Side-chain replacements in a nanobody against dephospho-CoA kinase

The target is a bacterial dephospho-CoA kinase: MLNVGLTGGIACGKSTVAGMFVKNGAHLIDFDRLAHEIQEPGKPAWQEVVKIFGKEILSPDGGIDRVKLGNIVFTDKEKLTKLNRIVHPLIYKEWLARQEKISQKDNHAIILADVPLLFEGRMQHLFDLTILVLIAPEEQIRRLMARNHISRGDAEQRLKSQMPIDEKNALADIVIDNKNGISETEKTVKQVWRELLMREKQKQ

The starting nanobody, numbered sequentially rather than by an antibody scheme: QVQLQESGGGLVQPGGSLRLSCAASGSISSFRYMGWYRQPPGKQREWVATIFGNGLLIYADSVKGRFAISRDNAKNTVYLQMNDLKPEDTAVYYCNANGSRTYSWGQGTQVTVSS

Modelled complex:
Amino acid sequence: MLNVGLTGGIACGKSTVAGMFVKNGAHLIDFDRLAHEIQEPGKPAWQEVVKIFGKEILSPDGGIDRVKLGNIVFTDKEKLTKLNRIVHPLIYKEWLARQEKISQKDNHAIILADVPLLFEGRMQHLFDLTILVLIAPEEQIRRLMARNHISRGDAEQRLKSQMPIDEKNALADIVIDNKNGISETEKTVKQVWRELLMREKQKQ
Amino acid sequence: QVQLQESGGGLVQPGGSLRLSCAASGSISSFRYMGWYRQPPGKQREWVATIFGNGLLIYADSVKGRFAISRDNAKNTVYLQMNDLKPEDTAVYYCNANGSRTYSWGQGTQVTVSS
Repeated sequence: MLNVGLTGGIACGKSTVAGMFVKNGAHLIDFDRLAHEIQEPGKPAWQEVVKIFGKEILSPDGGIDRVKLGNIVFTDKEKLTKLNRIVHPLIYKEWLARQEKISQKDNHAIILADVPLLFEGRMQHLFDLTILVLIAPEEQIRRLMARNHISRGDAEQRLKSQMPIDEKNALADIVIDNKNGISETEKTVKQVWRELLMREKQKQ
Repeated sequence: QVQLQESGGGLVQPGGSLRLSCAASGSISSFRYMGWYRQPPGKQREWVATIFGNGLLIYADSVKGRFAISRDNAKNTVYLQMNDLKPEDTAVYYCNANGSRTYSWGQGTQVTVSS
């Protein structure tokens, strides 16, 4: 069994690359979806978050209002740290439980964790290796402007809020440059997939 | 390949305590994580507890507050302290290690909690 962390810069096409790995045989665990699921009303993370942050952060349906909670923790580093201390262990717990179920069905599973902000969160230690999906910063800006209907200045500010791409590139074990269209990216993913298969066998 | 050897299993009454040990044949200080799993009679193996290289500890809901995982890097050993044992804790307990060049399982140790 091999644990692979997948991340990417804003608007880099990470979900497309994740889909290509799944077609090759990877088992996908989406950390953003896990974070949402563990915080559903009545679950342990929901209870702890409500206990710490108050019922004010709830939507009328009882779910956590991500905008309200985000506004609180974005401006308060101590509260962000408290939130992460609640949420990260529960994500890791669910991730480990899902790994065990997958491994019982596939001894040689390659498990791809889709982790937004993997390097910013310093989560690389969880994985056997990390894959970074990137494109040129100018293309990120263009895609952000088109997708989100925002100015170039706003798109540039969002890019600057993340770890610089050169720093991520130095941290990643594998880099997939998604600049040359789907066909070329599929070829690169197939090459990377063969490397992942070899690393899984060596680990076993 | 790092070899893992569990010990400390046995027969215990409900409410009793046991301490399991997992001795590694090499250094554990660089492992990403080590953990305990258990296989109850006639059931699939299930995750119990994990200790990460950065010291983070996580537990399955069924054992949280009763079990404590720890490690001693000098002895290359991971422990599972099991308190307030219940009949449903009866299982073969396995140690697992996960590192960049290591994915190893121990042979298991039997824990039996009899009423």

Every structure and binding effect described here is computed, not measured.

1. We look first at Thr50→Ile, Leu56→Phe and Tyr59→Leu, and the predicted call is sharply reduced binding. In the parent sequence, these CDR2 residues face a target helix: Thr50 rests on its Leu96, Leu56 rests on its Tyr92, and Tyr59 grazes its Lys93. The candidate cannot be placed reliably. Extra bulk at 50 or 56 may crowd the helix, but we cannot separate the three replacements.

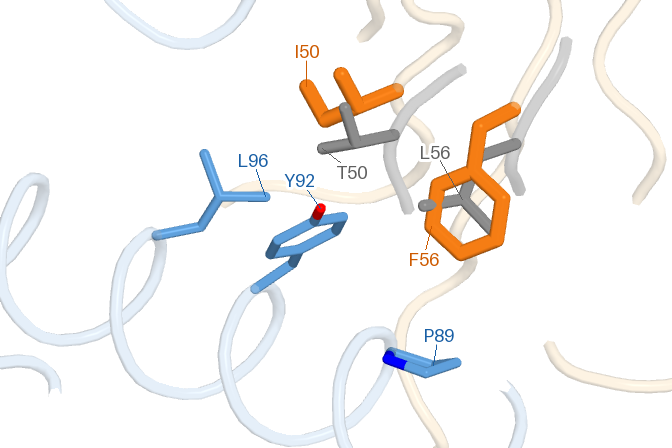
Leu56→Phe and Thr50→Ile near target Pro89, Tyr92 and Leu96, with old side chains gray, new ones orange and target residues blue. Dashes in these pictures mark polar contacts in a single prediction; only those that persist from model to model count as bonds in the text.

2. Introduced together, Tyr33→Phe, Asn54→Asp and Asn98→Thr are predicted to impair binding severely. Tyr33, in CDR1, hydrogen-bonds to target Asn3 and Gln99 while lying against Trp95 and Leu96. Asn98, in CDR3, hydrogen-bonds to target Lys203, and Asn54, in CDR2, only brushes target His125. No dependable pose emerges. Phenylalanine lacks the hydroxyl and threonine has less reach than asparagine, so lost hydrogen bonds are a plausible cause.

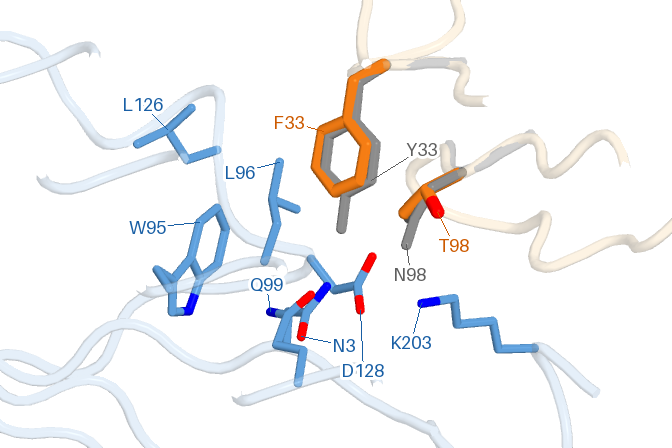
Tyr33→Phe and Asn98→Thr, with target Asn3, Trp95, Leu96, Gln99 and Lys203.

3. In silico, Leu56→Asn should lower affinity for the target. Leucine offers a nonpolar surface to the ring of target Tyr92, and with a polar amide there, the binder's position becomes uncertain. Since this replacement comes alone, we can infer that the hydrophobic contact is useful.

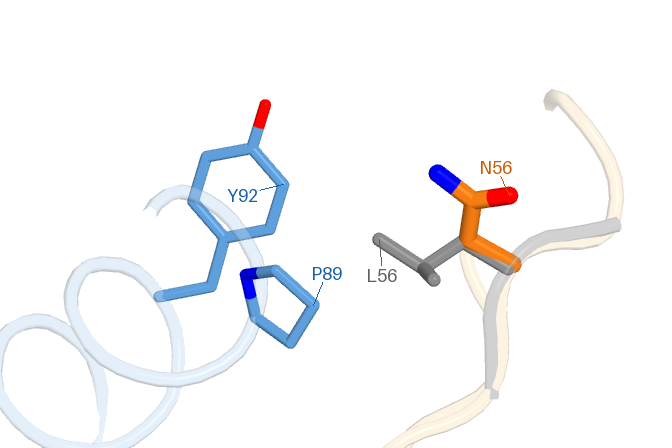
Leu56→Asn beside target Pro89 and Tyr92.

4. Next is Gly99→Ser, and the prediction is reduced binding. This CDR3 glycine makes only glancing contact with target Asp128 and Lys203, yet the serine candidate has no trustworthy pose. The contacts say little about why. Perhaps the loop needs glycine's backbone freedom, or has no room for a side chain.

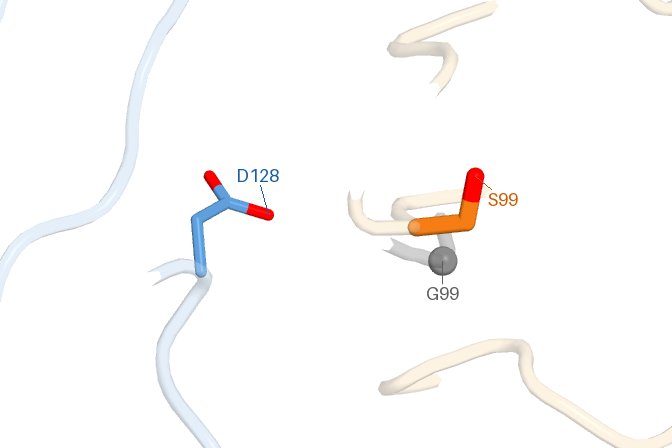
Gly99→Ser near target Asp128.

5. Placed in this binder, Arg32→Ser, Tyr33→Phe and Thr102→Tyr impair predicted binding. Arg32, in CDR1, forms a salt bridge with target Asp128 and hydrogen-bonds to the backbone there and at Phe127. Thr102, in CDR3, just reaches target Lys203. The new arrangement is unresolved, but serine cannot form that salt bridge, and position 33 again loses its hydroxyl. No single replacement can be blamed.

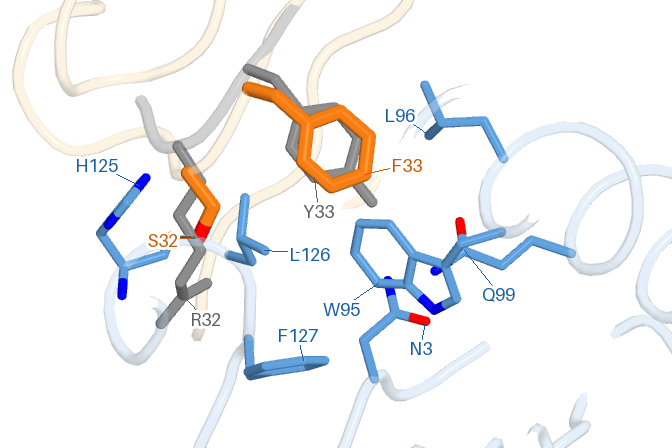
Tyr33→Phe and Arg32→Ser, with target Asn3, Trp95, Leu96, Gln99 and Phe127.

6. By computation, Ile58→Val should raise affinity. The CDR2 isoleucine lies against target Pro89, Tyr92 and Lys93, whereas valine, one carbon smaller, keeps only Pro89. In the framework, Trp47 gains contact with target Ala97, and Arg45 loses a backbone hydrogen bond to target Gln104. The smaller side chain may let the binder settle more comfortably along the helix. This candidate becomes the parent sequence.

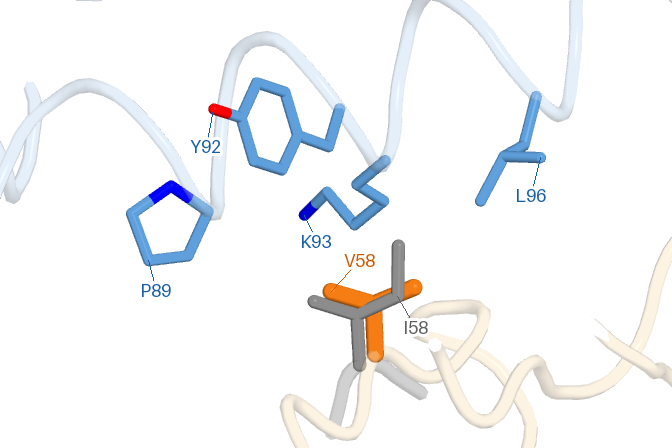
Ile58→Val, with target Pro89, Tyr92, Lys93 and Leu96.

7. For Arg32→Lys with Ser100→Pro, the predicted call is weaker binding. Lysine keeps the charge but loses arginine's salt bridge and hydrogen bonds, merely skimming target His125 and Phe127. In CDR3, proline gives up serine's faint contact with target Asp128. Gains elsewhere, including binder Phe52 against target Trp95, apparently do not compensate. Positive charge alone does not seem to reproduce what arginine does.

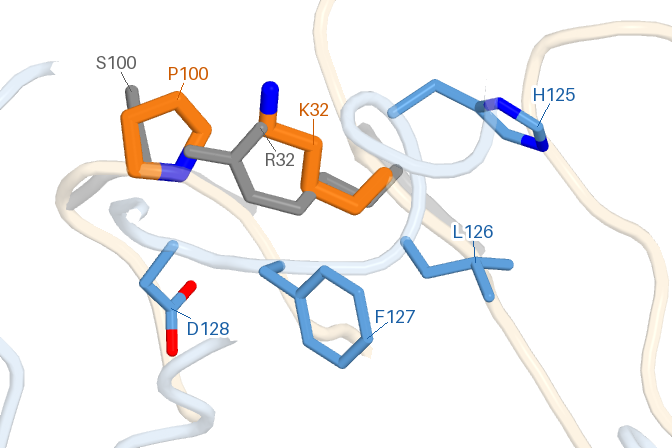
Arg32→Lys and Ser100→Pro, with target His125, Leu126, Phe127 and Asp128.

8. Added to the parent sequence, Ser100→Tyr and Arg101→Tyr are expected to impair binding greatly. Both original CDR3 residues are peripheral, with Ser100 grazing target Asp128 and Arg101 grazing target Lys203. Tyr100 only brushes target Phe127 and Asp128, and Tyr101 finds no lasting partner. The two rings gain almost nothing, though the contacts do not explain so large a drop.

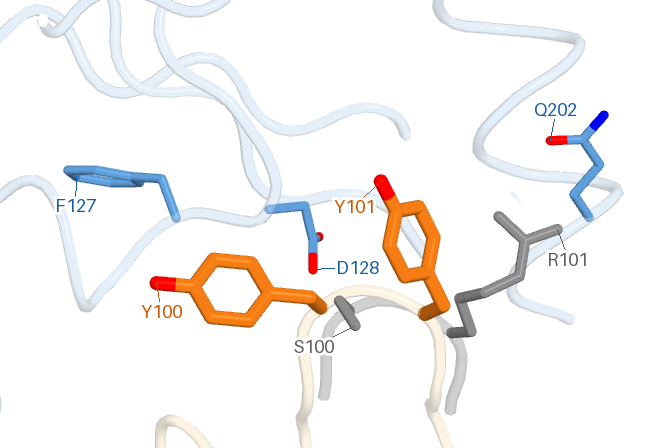
Ser100→Tyr and Arg101→Tyr, with target Phe127, Asp128 and Gln202.

9. In silico, Asn54→Ile should lower affinity. Asparagine's light touch on target His125 disappears, and isoleucine makes no stable contact in its place. So small a change in contacts is not much of an explanation. A branched, hydrophobic residue may simply suit this edge of CDR2 poorly.

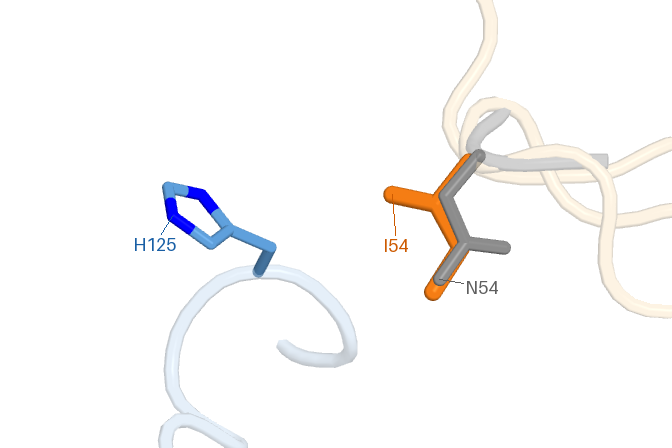
Asn54→Ile near target His125.

10. Now we take Leu56→Tyr, Gly99→Asn and Tyr103→Glu, and the prediction is far weaker binding, with no reliable pose. Replacing Leu56, the partner of target Tyr92, or Gly99, near target Asp128 and Lys203, has already proved costly in the models. Tyr103, in CDR3, lies against target Met1 and Lys203. Glutamate could in principle pair with the lysine, but it lacks the ring's broad surface. Any of the three may contribute.

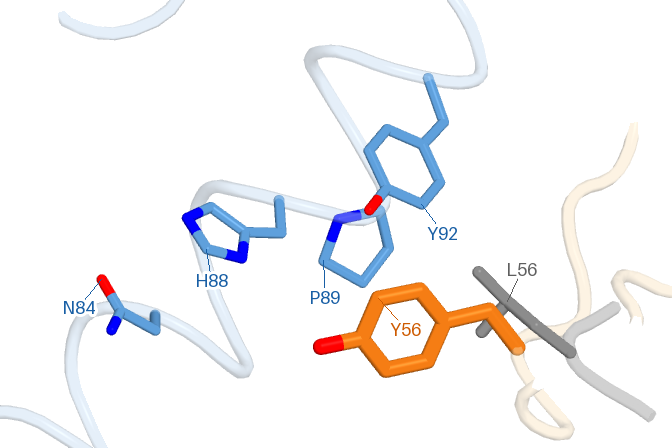
Leu56→Tyr, with target Asn84, His88, Pro89 and Tyr92.

11. Introduced as a set, Thr50→Ile, Asn54→Leu and Tyr103→Asp severely impair modelled binding. The binder again cannot be placed with confidence. The set puts more bulk where Thr50 meets target Leu96, a hydrophobic residue near target His125, and a short acid where a ring covered target Met1 and Lys203. Each resembles an earlier unfavorable change, but their shares are unknown.

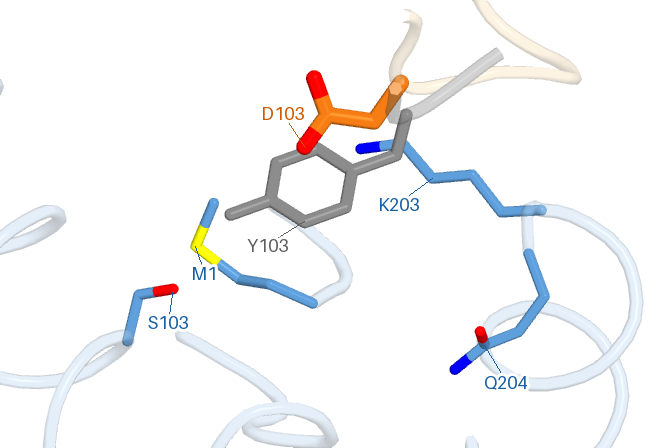
Tyr103→Asp, with target Met1, Ser103, Lys203 and Gln204.

12. By computation, Met34→Ile with Asn54→Asp should raise affinity. Position 34, in CDR1, has no persistent target contact before or after, and Asp54 loses the slight contact with target His125. Binder Leu56, however, now reaches target Pro89. The benefit may be indirect, through the shape of the loops, and we cannot assign it to either replacement. Both join Val58 in the parent sequence.

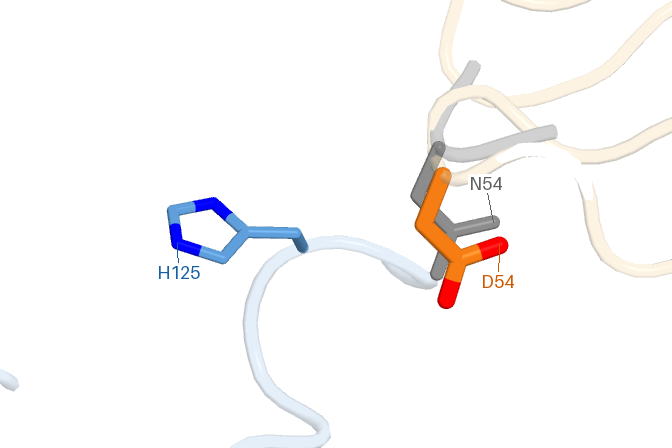
Asn54→Asp near target His125.

13. We turn to Phe52→Ile, where the predicted call is a large loss of binding. This CDR2 ring spans target Tyr92, Leu96 and Leu126, a hydrophobic patch formed by two helical segments. Isoleucine keeps Tyr92 and Leu126 but misses Leu96. Binder Leu56 and Val58 also lose target Pro89, and Arg32 loses a hydrogen bond to the backbone of target His125. The patch seems to need the ring's breadth as well as its hydrophobicity.

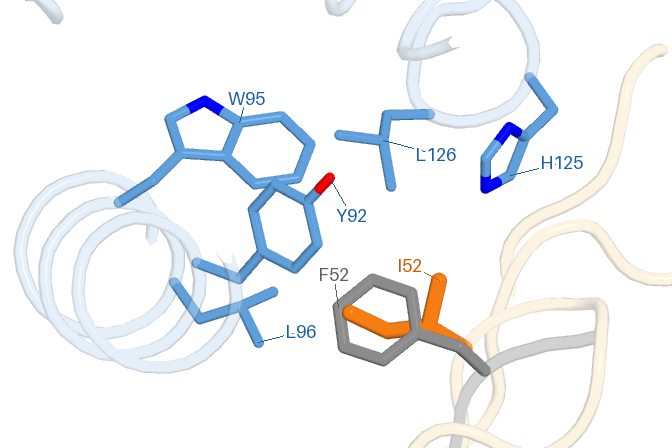
Phe52→Ile, with target Tyr92, Trp95, Leu96, His125 and Leu126.

14. In this binder, Arg32→Leu and Tyr103→Asn are predicted to impair binding markedly. Arginine lies along target His125 to Asp128 with its hydrogen bonds and salt bridge, while leucine hardly engages that stretch. Asn103 keeps target Lys203 but loses Met1, and binder Tyr33 loses its hydrogen bond to target Gln99. Contacts thin out in two places at once, so either replacement could be responsible.

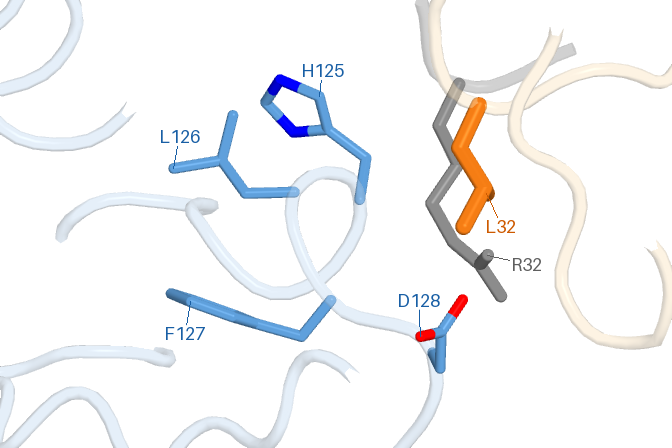
Arg32→Leu, with target His125, Leu126, Phe127 and Asp128.

15. In silico, Tyr33→Phe with Phe52→Leu should lower affinity substantially. Phe33 loses the hydrogen bonds to target Asn3 and Gln99 and also the packing against Trp95 and Leu96, which suggests that the hydroxyl holds the ring in place. Leu52, like isoleucine before it, misses target Leu96. Binder Val58 shifts from target Pro89 to Tyr92 and Lys93, but the target's Leu96 has lost two aromatic partners.

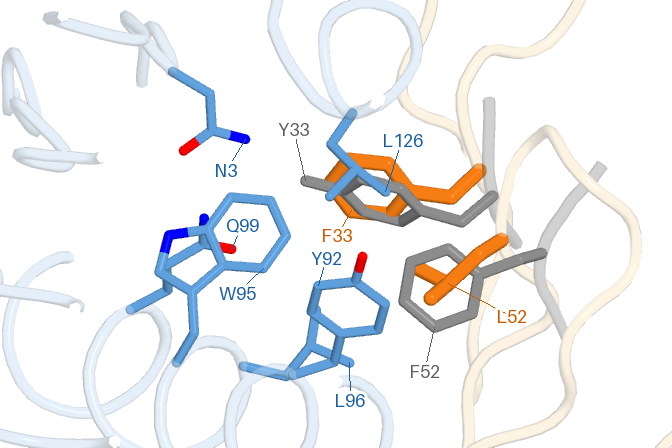
Tyr33→Phe and Phe52→Leu, with target Asn3, Tyr92, Trp95, Leu96, Gln99 and Leu126.

16. For Tyr33→Leu with Ser100→Gln, the prediction is reduced binding. Leucine cannot make tyrosine's hydrogen bonds and only skims target Trp95, Leu96 and Leu126. Gln100 loses serine's slight contact with target Asp128. Binder Val58 and Asp61 gain packing on target Lys93, without rescuing the candidate. Position 33 is the likelier cause, since it gives up much more.

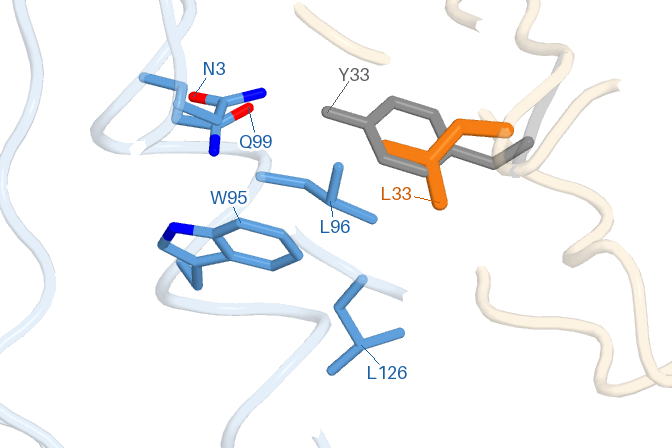
Tyr33→Leu, with target Asn3, Trp95, Leu96, Gln99 and Leu126.

17. Introduced together, Phe31→Ile, Arg32→Thr and Ser100→Pro improve predicted binding. Position 31, in CDR1, stays clear of the target. Thr32 rests on target Leu126, giving up arginine's salt bridge and hydrogen bonds but also removing a positive charge near target Lys203. Pro100 brushes target Asp128 and Lys203. Binder Gly99 gains a backbone hydrogen bond to that lysine and Tyr103 reaches target Gln204, although Leu56 loses target Pro89. Relieved repulsion and a stiffer CDR3 may help, but Pro100 also appeared in the unfavorable seventh candidate, so the credit belongs to the combination. All three enter the parent sequence.

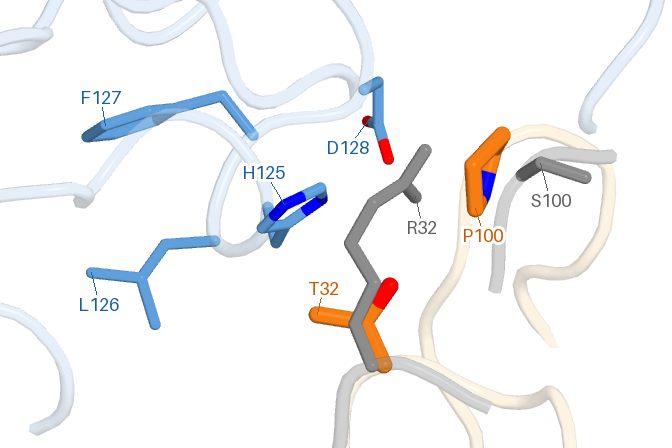
Arg32→Thr and Ser100→Pro, with target His125, Leu126, Phe127 and Asp128.

18. By computation, Phe52→Gln with Asn98→Asp should lower affinity steeply, and no credible pose is found. Glutamine puts a polar group where the ring covered target Tyr92, Leu96 and Leu126. Aspartate might be expected to suit target Lys203, to which Asn98 hydrogen-bonds, but any benefit is hidden. Given the earlier results at 52, losing the ring could be enough to explain this.

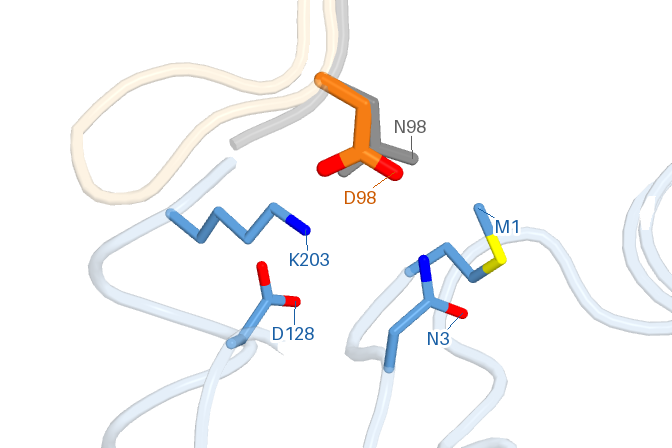
Asn98→Asp laid onto the parent's pose, with target Met1, Asn3, Asp128 and Lys203.

The best design is the seventeenth candidate, carrying Phe31→Ile, Arg32→Thr, Met34→Ile, Asn54→Asp, Ile58→Val and Ser100→Pro. Its interface is modelled with confidence, and it is predicted to bind far better than the starting nanobody.

Its sequence is: QVQLQESGGGLVQPGGSLRLSCAASGSISSITYIGWYRQPPGKQREWVATIFGDGLLVYADSVKGRFAISRDNAKNTVYLQMNDLKPEDTAVYYCNANGPRTYSWGQGTQVTVSS

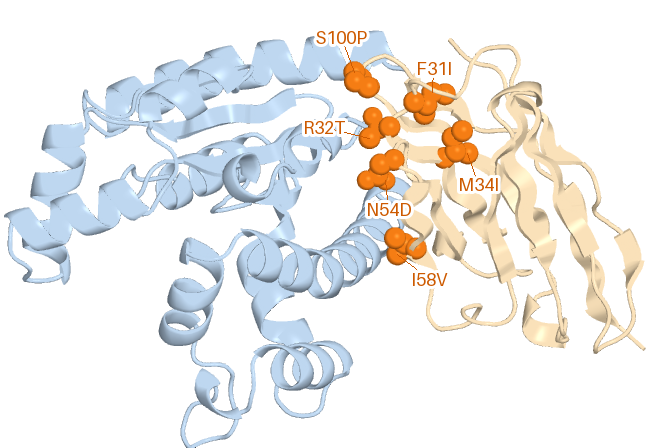
The final complex, with the target pale blue, the binder pale orange and side chains that differ from the start as orange spheres.

So what does this target want? The predictions favor aromatic coverage of the patch around its Leu96, with binder Phe52 spanning Tyr92, Leu96 and Leu126, and binder Tyr33 combining a ring with hydrogen bonds to target Asn3 and Gln99. Around these they favor modest side chains: Thr50, Leu56 and Val58. The framework takes part too, with Trp47 along the helix, Tyr37 and Arg45 on target Glu100, and Asp61 paired with target Lys93, though none of these was varied.

At the target's chain ends, the predictions favor binder Asn98 and Gly99 hydrogen-bonding to Lys203, and Tyr103 covering Met1, Lys203 and Gln204. The salt bridge to target Asp128 is dispensable, at least when Thr32 comes with Ile31 and Pro100. They argue against removing either central ring or the Tyr33 hydroxyl, adding a side chain at 99, and placing a polar amide at 56 or a hydrophobic residue at 54. Larger residues at 50 and 56, and small polar or acidic ones at 103, also look unpromising, though they were tried only in combination.